# Designing a minibinder against a Haloprofundus RiPP protein

The target is the CGCGG family rSAM-modified RiPP protein from Haloprofundus, or possibly one domain of it.

Target sequence: MTSVTHDEVESITDRVHHNSWSANLEKPQHAADRELVVAQAKDAVEHTASDHHVNLVTHGDHGHPETYLFAELEAAFGNDATWEYVEQCGCGGHVTRVHVQ

Starting binder sequence: LGGLSHGEFLDFINKQMDILDEYEEEYKEAEEEFERFKEFLEELQEIGPEGAREYYEEFEDYREYFRERYGIDFQ

A model of the two together, with the target as the first chain:
């Protein structure tokens, strides 16, 4: 039996970015909801044009993105993007840079 | 720029890019100037709020130029 949720995840951006950019995923709602961070991280990558990158700045309360985000990026974009961990910013957030091929 | 968290800084810069994208449609003949400002904004996001402080004067010069020449109301 397949469950279907009626809730929709709000997009992090309204436009496809034809430039490299940074997505703010360290807002209060992100601190409260790791699944929102993952969903909007994927949305940000989907809204980034080929041959550009997006920096995913994830809320520090969820720990290092390698523990929860990288597997999701592999599942969604394993053949279409590469990524690397960049740094933890002074605010405590973690920066993952995703290069869209 | 002073006092902004990293997230607030990103939101602020993204807002500037959004405004530029809206006006660029009206001023297609000036596309190179808009792209140059957007490239500058990309670099500010890359270096972060601390690094961006070194470029505050250039940032304000860009905003003043676009405000005076194209009537753009930045926030």
């Amino acid at each position: 039996m397949t469950s279907v949720t009626h809730d929709e995840v709000e997009s992090i951006t309204d436009r496809v970015h034809h430039n490299s950019w940074s997505a703010n995923l360290e807002k209060p709602q992100h601190a409260a909801d790791r699944e929102l961070v993952v969903a909007q991280a994927k949305d940000a990558v989907e809204h980034t044009a080929s041959d550009h990158h997006v920096n995913l700045v994830t809320h520090g309360d969820h720990g290092h993105p390698e523990t929860y985000l990288f597997a999701e990026l592999e599942a969604a974009f394993g053949n279409d993007a590469t990524w690397e961990y960049v740094e933890q910013c002074g605010c405590g957030g973690h920066v993952t840079r995703v290069h869209v091929q | 720029l002073g006092g902004l968290s990293h997230g607030e800084f990103l939101d602020f810069i993204n807002k500037q890019m959004d405004i530029l994208d809206e006006y660029e449609e009206e001023y297609k003949e000036a596309e190179e100037e808009f792209e140059r400002f957007k490239e500058f904004l990309e670099e500010l996001q890359e270096i972060g709020p601390e690094g961006a402080r070194e470029y505050y004067e250039e940032f304000e010069d860009y905003r003043e130029y676009f405000r005076e020449r194209y009537g753009i109301d930045f926030q």

All structures here are modelled, and every effect on binding is a computed judgment of the interface, not a measurement.

## Helix 1 and the target's strands

What does H6V/D11K do to the starting design? It is expected to reduce affinity sharply. The binder's His6 originally rests against target Val57, Cys89 and Cys91, while its Asp11 hydrogen-bonds to target Asn24. The variant cannot be placed reliably, so its contacts are unknown, and either replacement could be responsible.

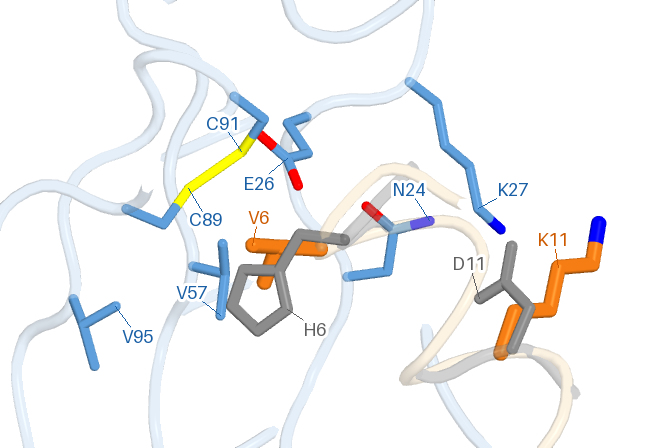
H6V/D11K is laid onto the earlier pose near Asn24, Val57, Cys89 and Cys91, with old side chains gray, new ones orange and target residues blue. In every panel, a dashed line is a polar contact in that particular model; only those that persist from model to model count as bonds in the text.

How does D11Y fare alone? It comes out far behind in the prediction. No dependable binding pose emerges, which suggests that a bulky ring cannot stand in for the small carboxylate that meets target Asn24.

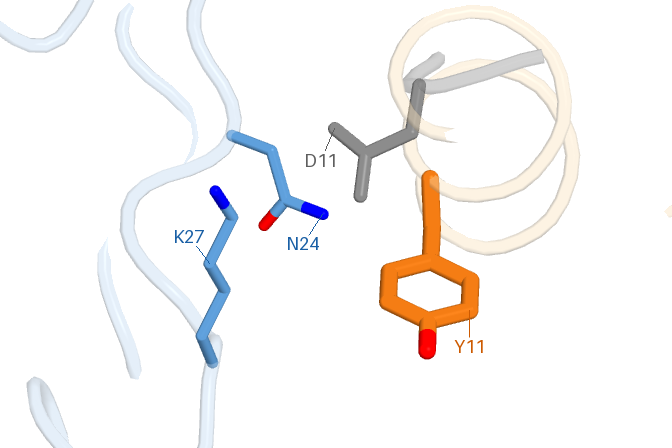
D11Y is shown with target Asn24 and Lys27.

What happens with L10A? Predicted affinity rises greatly, and this variant becomes the current lead. Binder Leu10 touches target Ser22, Asn24 and Val57, whereas alanine keeps only Ser22. Nearby, binder Ser5 now reaches target Glu26 and Cys91, and binder His6 hydrogen-bonds to target Glu87, although binder Glu46 loses its hydrogen bond to His53 and salt bridge to Arg97. The smaller side chain may let helix 1 settle better against the strands.

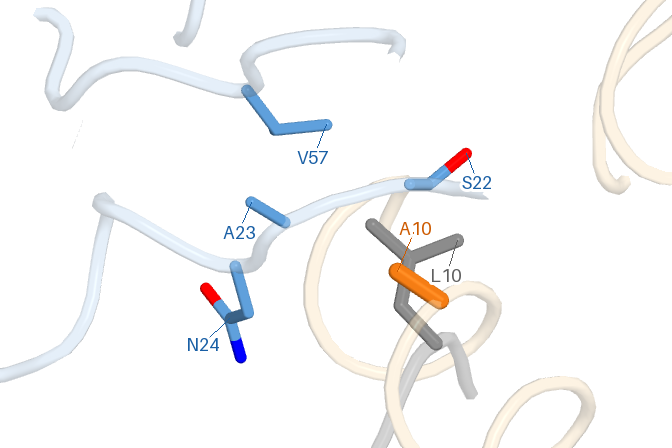
L10A is shown with target Ser22, Asn24 and Val57.

## Helix 2 and the Asn19 loop

How does E35N/E42Y compare with the current lead? It is expected to bind much more weakly. Both binder glutamates hydrogen-bond to target Asn19, and Glu42 also bonds to the backbone of Ser20. Asn35 makes no lasting contact, while Tyr42 lies against Asn19, Ser20 and Trp21 without those bonds. Binder Met17 and Lys38 also leave Asn19. This loop seems to prefer polar partners, though the replacements' effects cannot be separated.

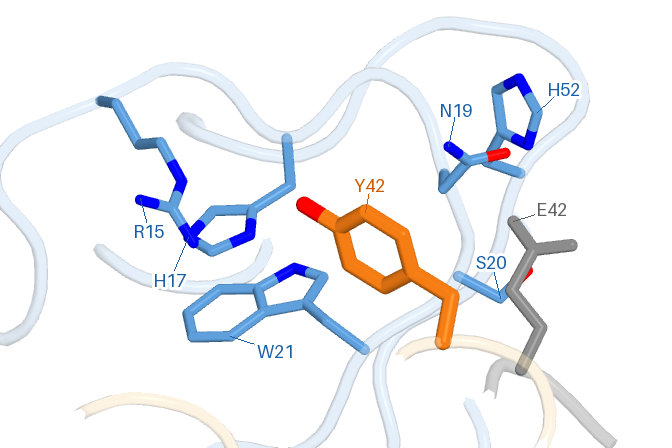
E42Y is shown with target Asn19, Ser20 and Trp21.

## Helix 1 around Asn24 and Glu26

What is the effect of G7N? The variant falls far behind in the prediction, with no trustworthy pose. Binder Gly7 uses its backbone to hydrogen-bond with target Asn24 and Glu26. Such a close approach probably leaves little room for a side chain.

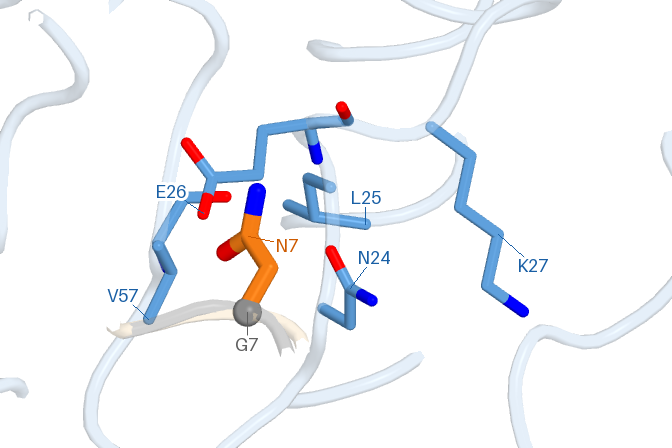
G7N is laid onto the earlier pose beside target Asn24, Glu26 and Val57.

Where does E8W/N14F land? Modelled affinity drops steeply. Binder Glu8 only grazes target Asn24, and Trp8 finds no consistent partner. Binder Asn14 hydrogen-bonds to the backbone of target Ser22, which a phenyl ring cannot do. Phe14 instead touches Ser22, Ala23, Asn24, Glu26 and Val57 in a different pose, so broader contact need not mean a better predicted fit.

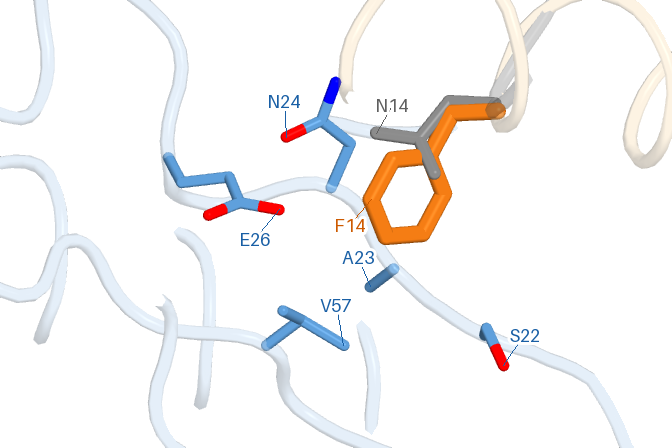
N14F is shown near target Ser22, Asn24 and Val57, with the old binder laid onto the new pose.

## Position 46 and its partners

What follows from E46D/E50K? The pair is expected to enhance affinity and becomes the current lead. Binder Glu46 rests on target His53 and bonds to Arg97 through its backbone. The shorter Asp46 keeps these contacts and adds hydrogen bonds to His53 and Asn55, plus a salt bridge to Arg97. Position 50, in helix 3, has no regular target contact either way. A better-placed carboxylate is a plausible explanation, but neither replacement is tested alone.

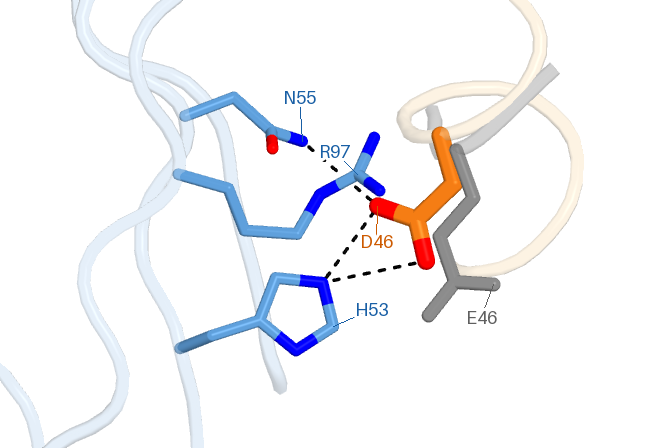
E46D is shown with target His53, Asn55 and Arg97.

How does A10D/D46G perform? It comes out far behind in the prediction. Binder Asp10 gains a hydrogen bond to target Ser22, but Gly46 retains only the backbone bond to Arg97. Binder contacts with Glu87 and Asn19 are lost too. Removing the carboxylate at 46 is probably costly, and burying one at 10 may add to the penalty.

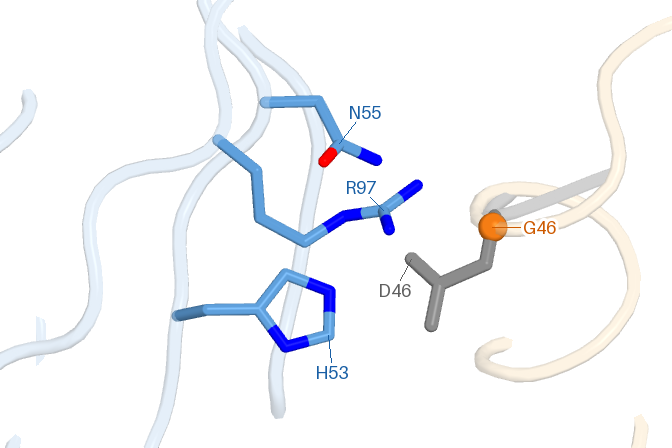
D46G is shown with target His53, Asn55 and Arg97.

## Contact sites and outlying positions

What about G7N/E35S? A large loss of affinity is predicted, and the pose is uncertain. In the current lead, binder Gly7 still bonds to target Asn24 and Glu26, while Glu35 only brushes Asn19. G7N alone has a similar effect on the previous lead, so this says little about Ser35.

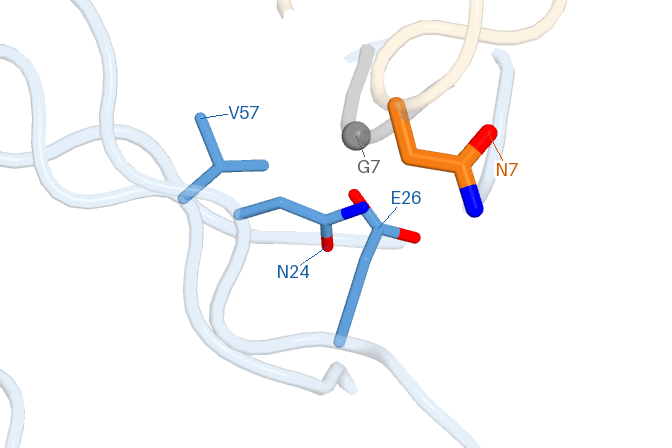
G7N is shown with target Asn24, Glu26 and Val57.

What does F12Y/Q16H bring? It comes out ahead in the prediction and is carried forward as the current lead. Neither helix 1 position holds a contact with the target before or after, and binder His6 loses its hydrogen bond to target Glu87. The contacts do not explain this gain.

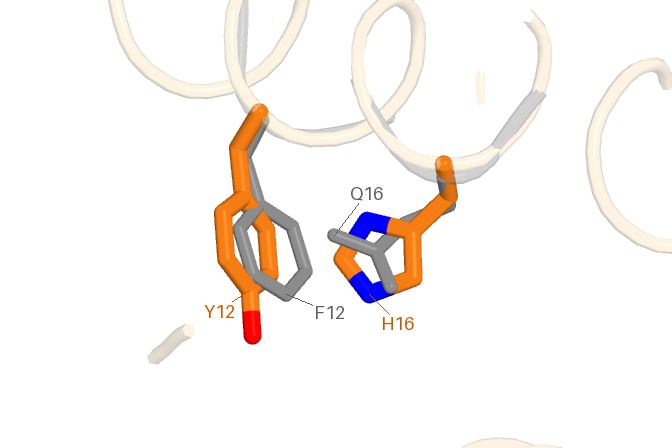
F12Y/Q16H is shown, with no target residue close enough to draw.

## Both helices along the Asn19 to Asn24 stretch

Does E8Q/M17Q shift the balance? Predicted affinity is essentially unchanged, so the current lead stays. Binder Gln8 skims target Asn24 as glutamate does. Gln17 trades methionine's contact with Asn19 for a hydrogen bond to the Ser20 backbone. Binder Gln45 gains contact with Trp21, while Lys38 leaves Asn19 and Glu42 loses its bond there. These changes may roughly cancel.

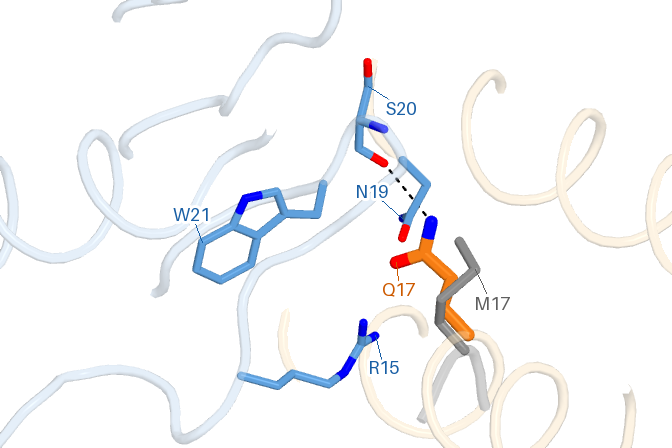
M17Q is shown with target Asn19, Ser20 and Trp21.

What is the outcome of E42W/D46P? It is expected to reduce affinity greatly. Binder Trp42 leans on target Ser20 but lacks glutamate's hydrogen bonds to the loop. Pro46 gives up aspartate's bonds, scarcely reaching Asn55, Glu87 and Arg97, and may also distort helix 2. Either loss of an acidic side chain could account for the decline.

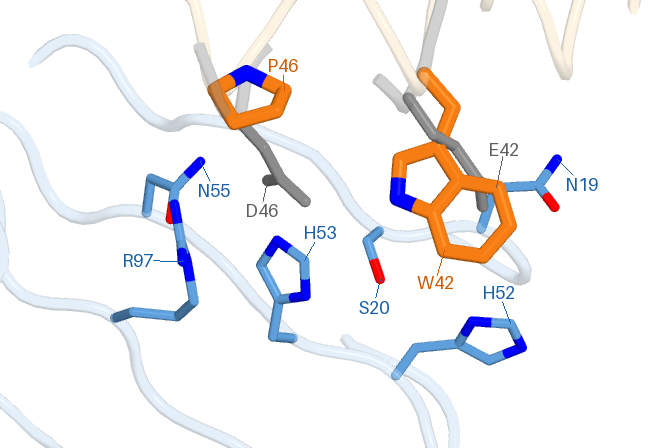
E42W/D46P is shown with target Asn19, Ser20, His53, Asn55 and Arg97.

How does A10P/D21N turn out? The prediction puts it far behind. Binder Pro10 touches target Ser22 as alanine does, but the start of helix 1 rearranges: Ser5 leaves Cys91, His6 shifts from Val57 toward Cys91, and Gly7 loses its bond to Glu26. Neutral Asn21 also forfeits the binder's Asp21 salt bridge to target Arg15. Helix strain and the lost charge could both contribute.

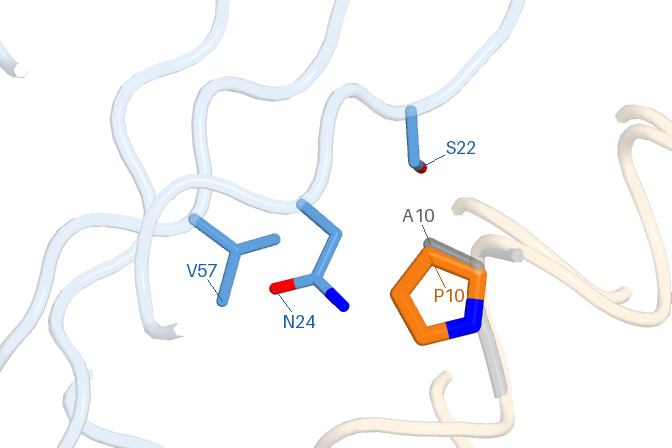
A10P is shown with target Ser22, Asn24 and Val57.

What changes with D11E/M17Q? It finishes level with the current lead in the prediction and is not kept. Binder Glu11 preserves the hydrogen bond to target Asn24 and reaches Lys27 for a salt bridge. Gln17 again swaps Asn19 for the Ser20 backbone, with the same shifts in helix 2. A longer acid appears acceptable at 11, though the pair brings no net gain.

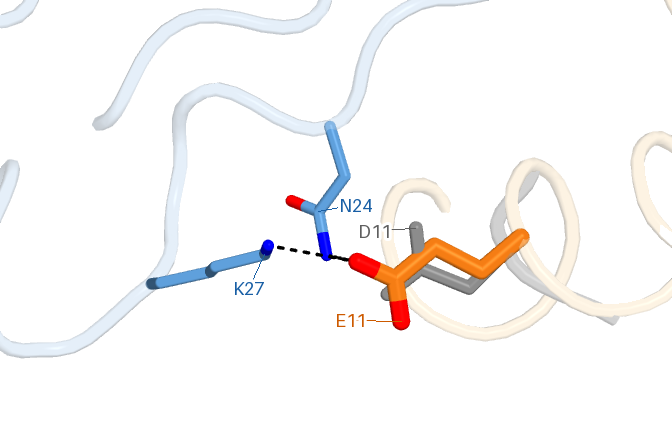
D11E is shown with target Asn24 and Lys27.

What does Q45L do? Expected affinity holds about steady, and the current lead remains. Binder Gln45 hydrogen-bonds to target Ser22, whereas leucine nestles against Trp21. Hydrophobic contact seems to make up for the polar bond.

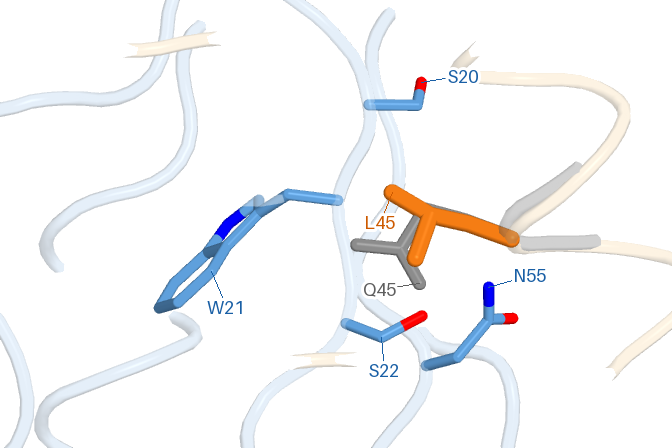
Q45L is shown with target Trp21 and Ser22.

And D11W/Q45S? It is expected to reduce affinity substantially. Binder Ser45 still hydrogen-bonds to target Ser22, but Trp11 loses aspartate's hold on Asn24 and finds no stable substitute. The earlier D11Y result makes the aromatic ring the likelier cause, though Q45S is not tested alone.

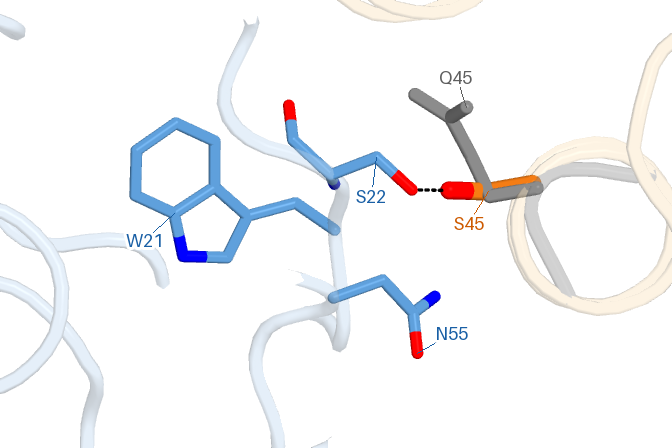
Q45S is shown with target Trp21, Ser22 and Asn55.

## The whole interface

The best design overall carries L10A/F12Y/Q16H/E46D/E50K. It comes out far ahead of the start in the prediction, with a confidently modelled interface.

Final binder sequence: LGGLSHGEFADYINKHMDILDEYEEEYKEAEEEFERFKEFLEELQDIGPKGAREYYEEFEDYREYFRERYGIDFQ

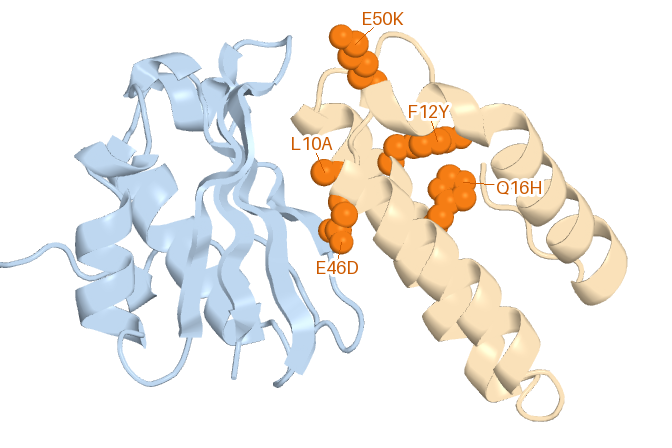
The final complex shows the target in pale blue and the binder in pale orange, with side chains that differ from the start as orange spheres.

On the binder's helix 1, the predictions favor a close fit: glycine at 7 beside target Asn24 and Glu26, alanine at 10 against Ser22, and an acid at 11 facing Asn24. The best design also keeps binder His6 on Val57 and Cys89, Asn14 on the Ser22 backbone, and Asp18 and Asp21 paired with Arg15.

On helix 2, they favor glutamate at 42 for the target's Asn19 and Ser20, and aspartate at 46 for His53, Asn55 and Arg97, though both preferences rest on paired replacements. Binder positions 17 and 45 accept either glutamine or a suitable hydrophobic side chain.

The predictions argue against asparagine at binder position 7, the bulk of leucine at 10 and aromatic rings at 11. Less directly, they disfavor rings at 14 and 42, proline or aspartate at 10, and removing the carboxylate at 46.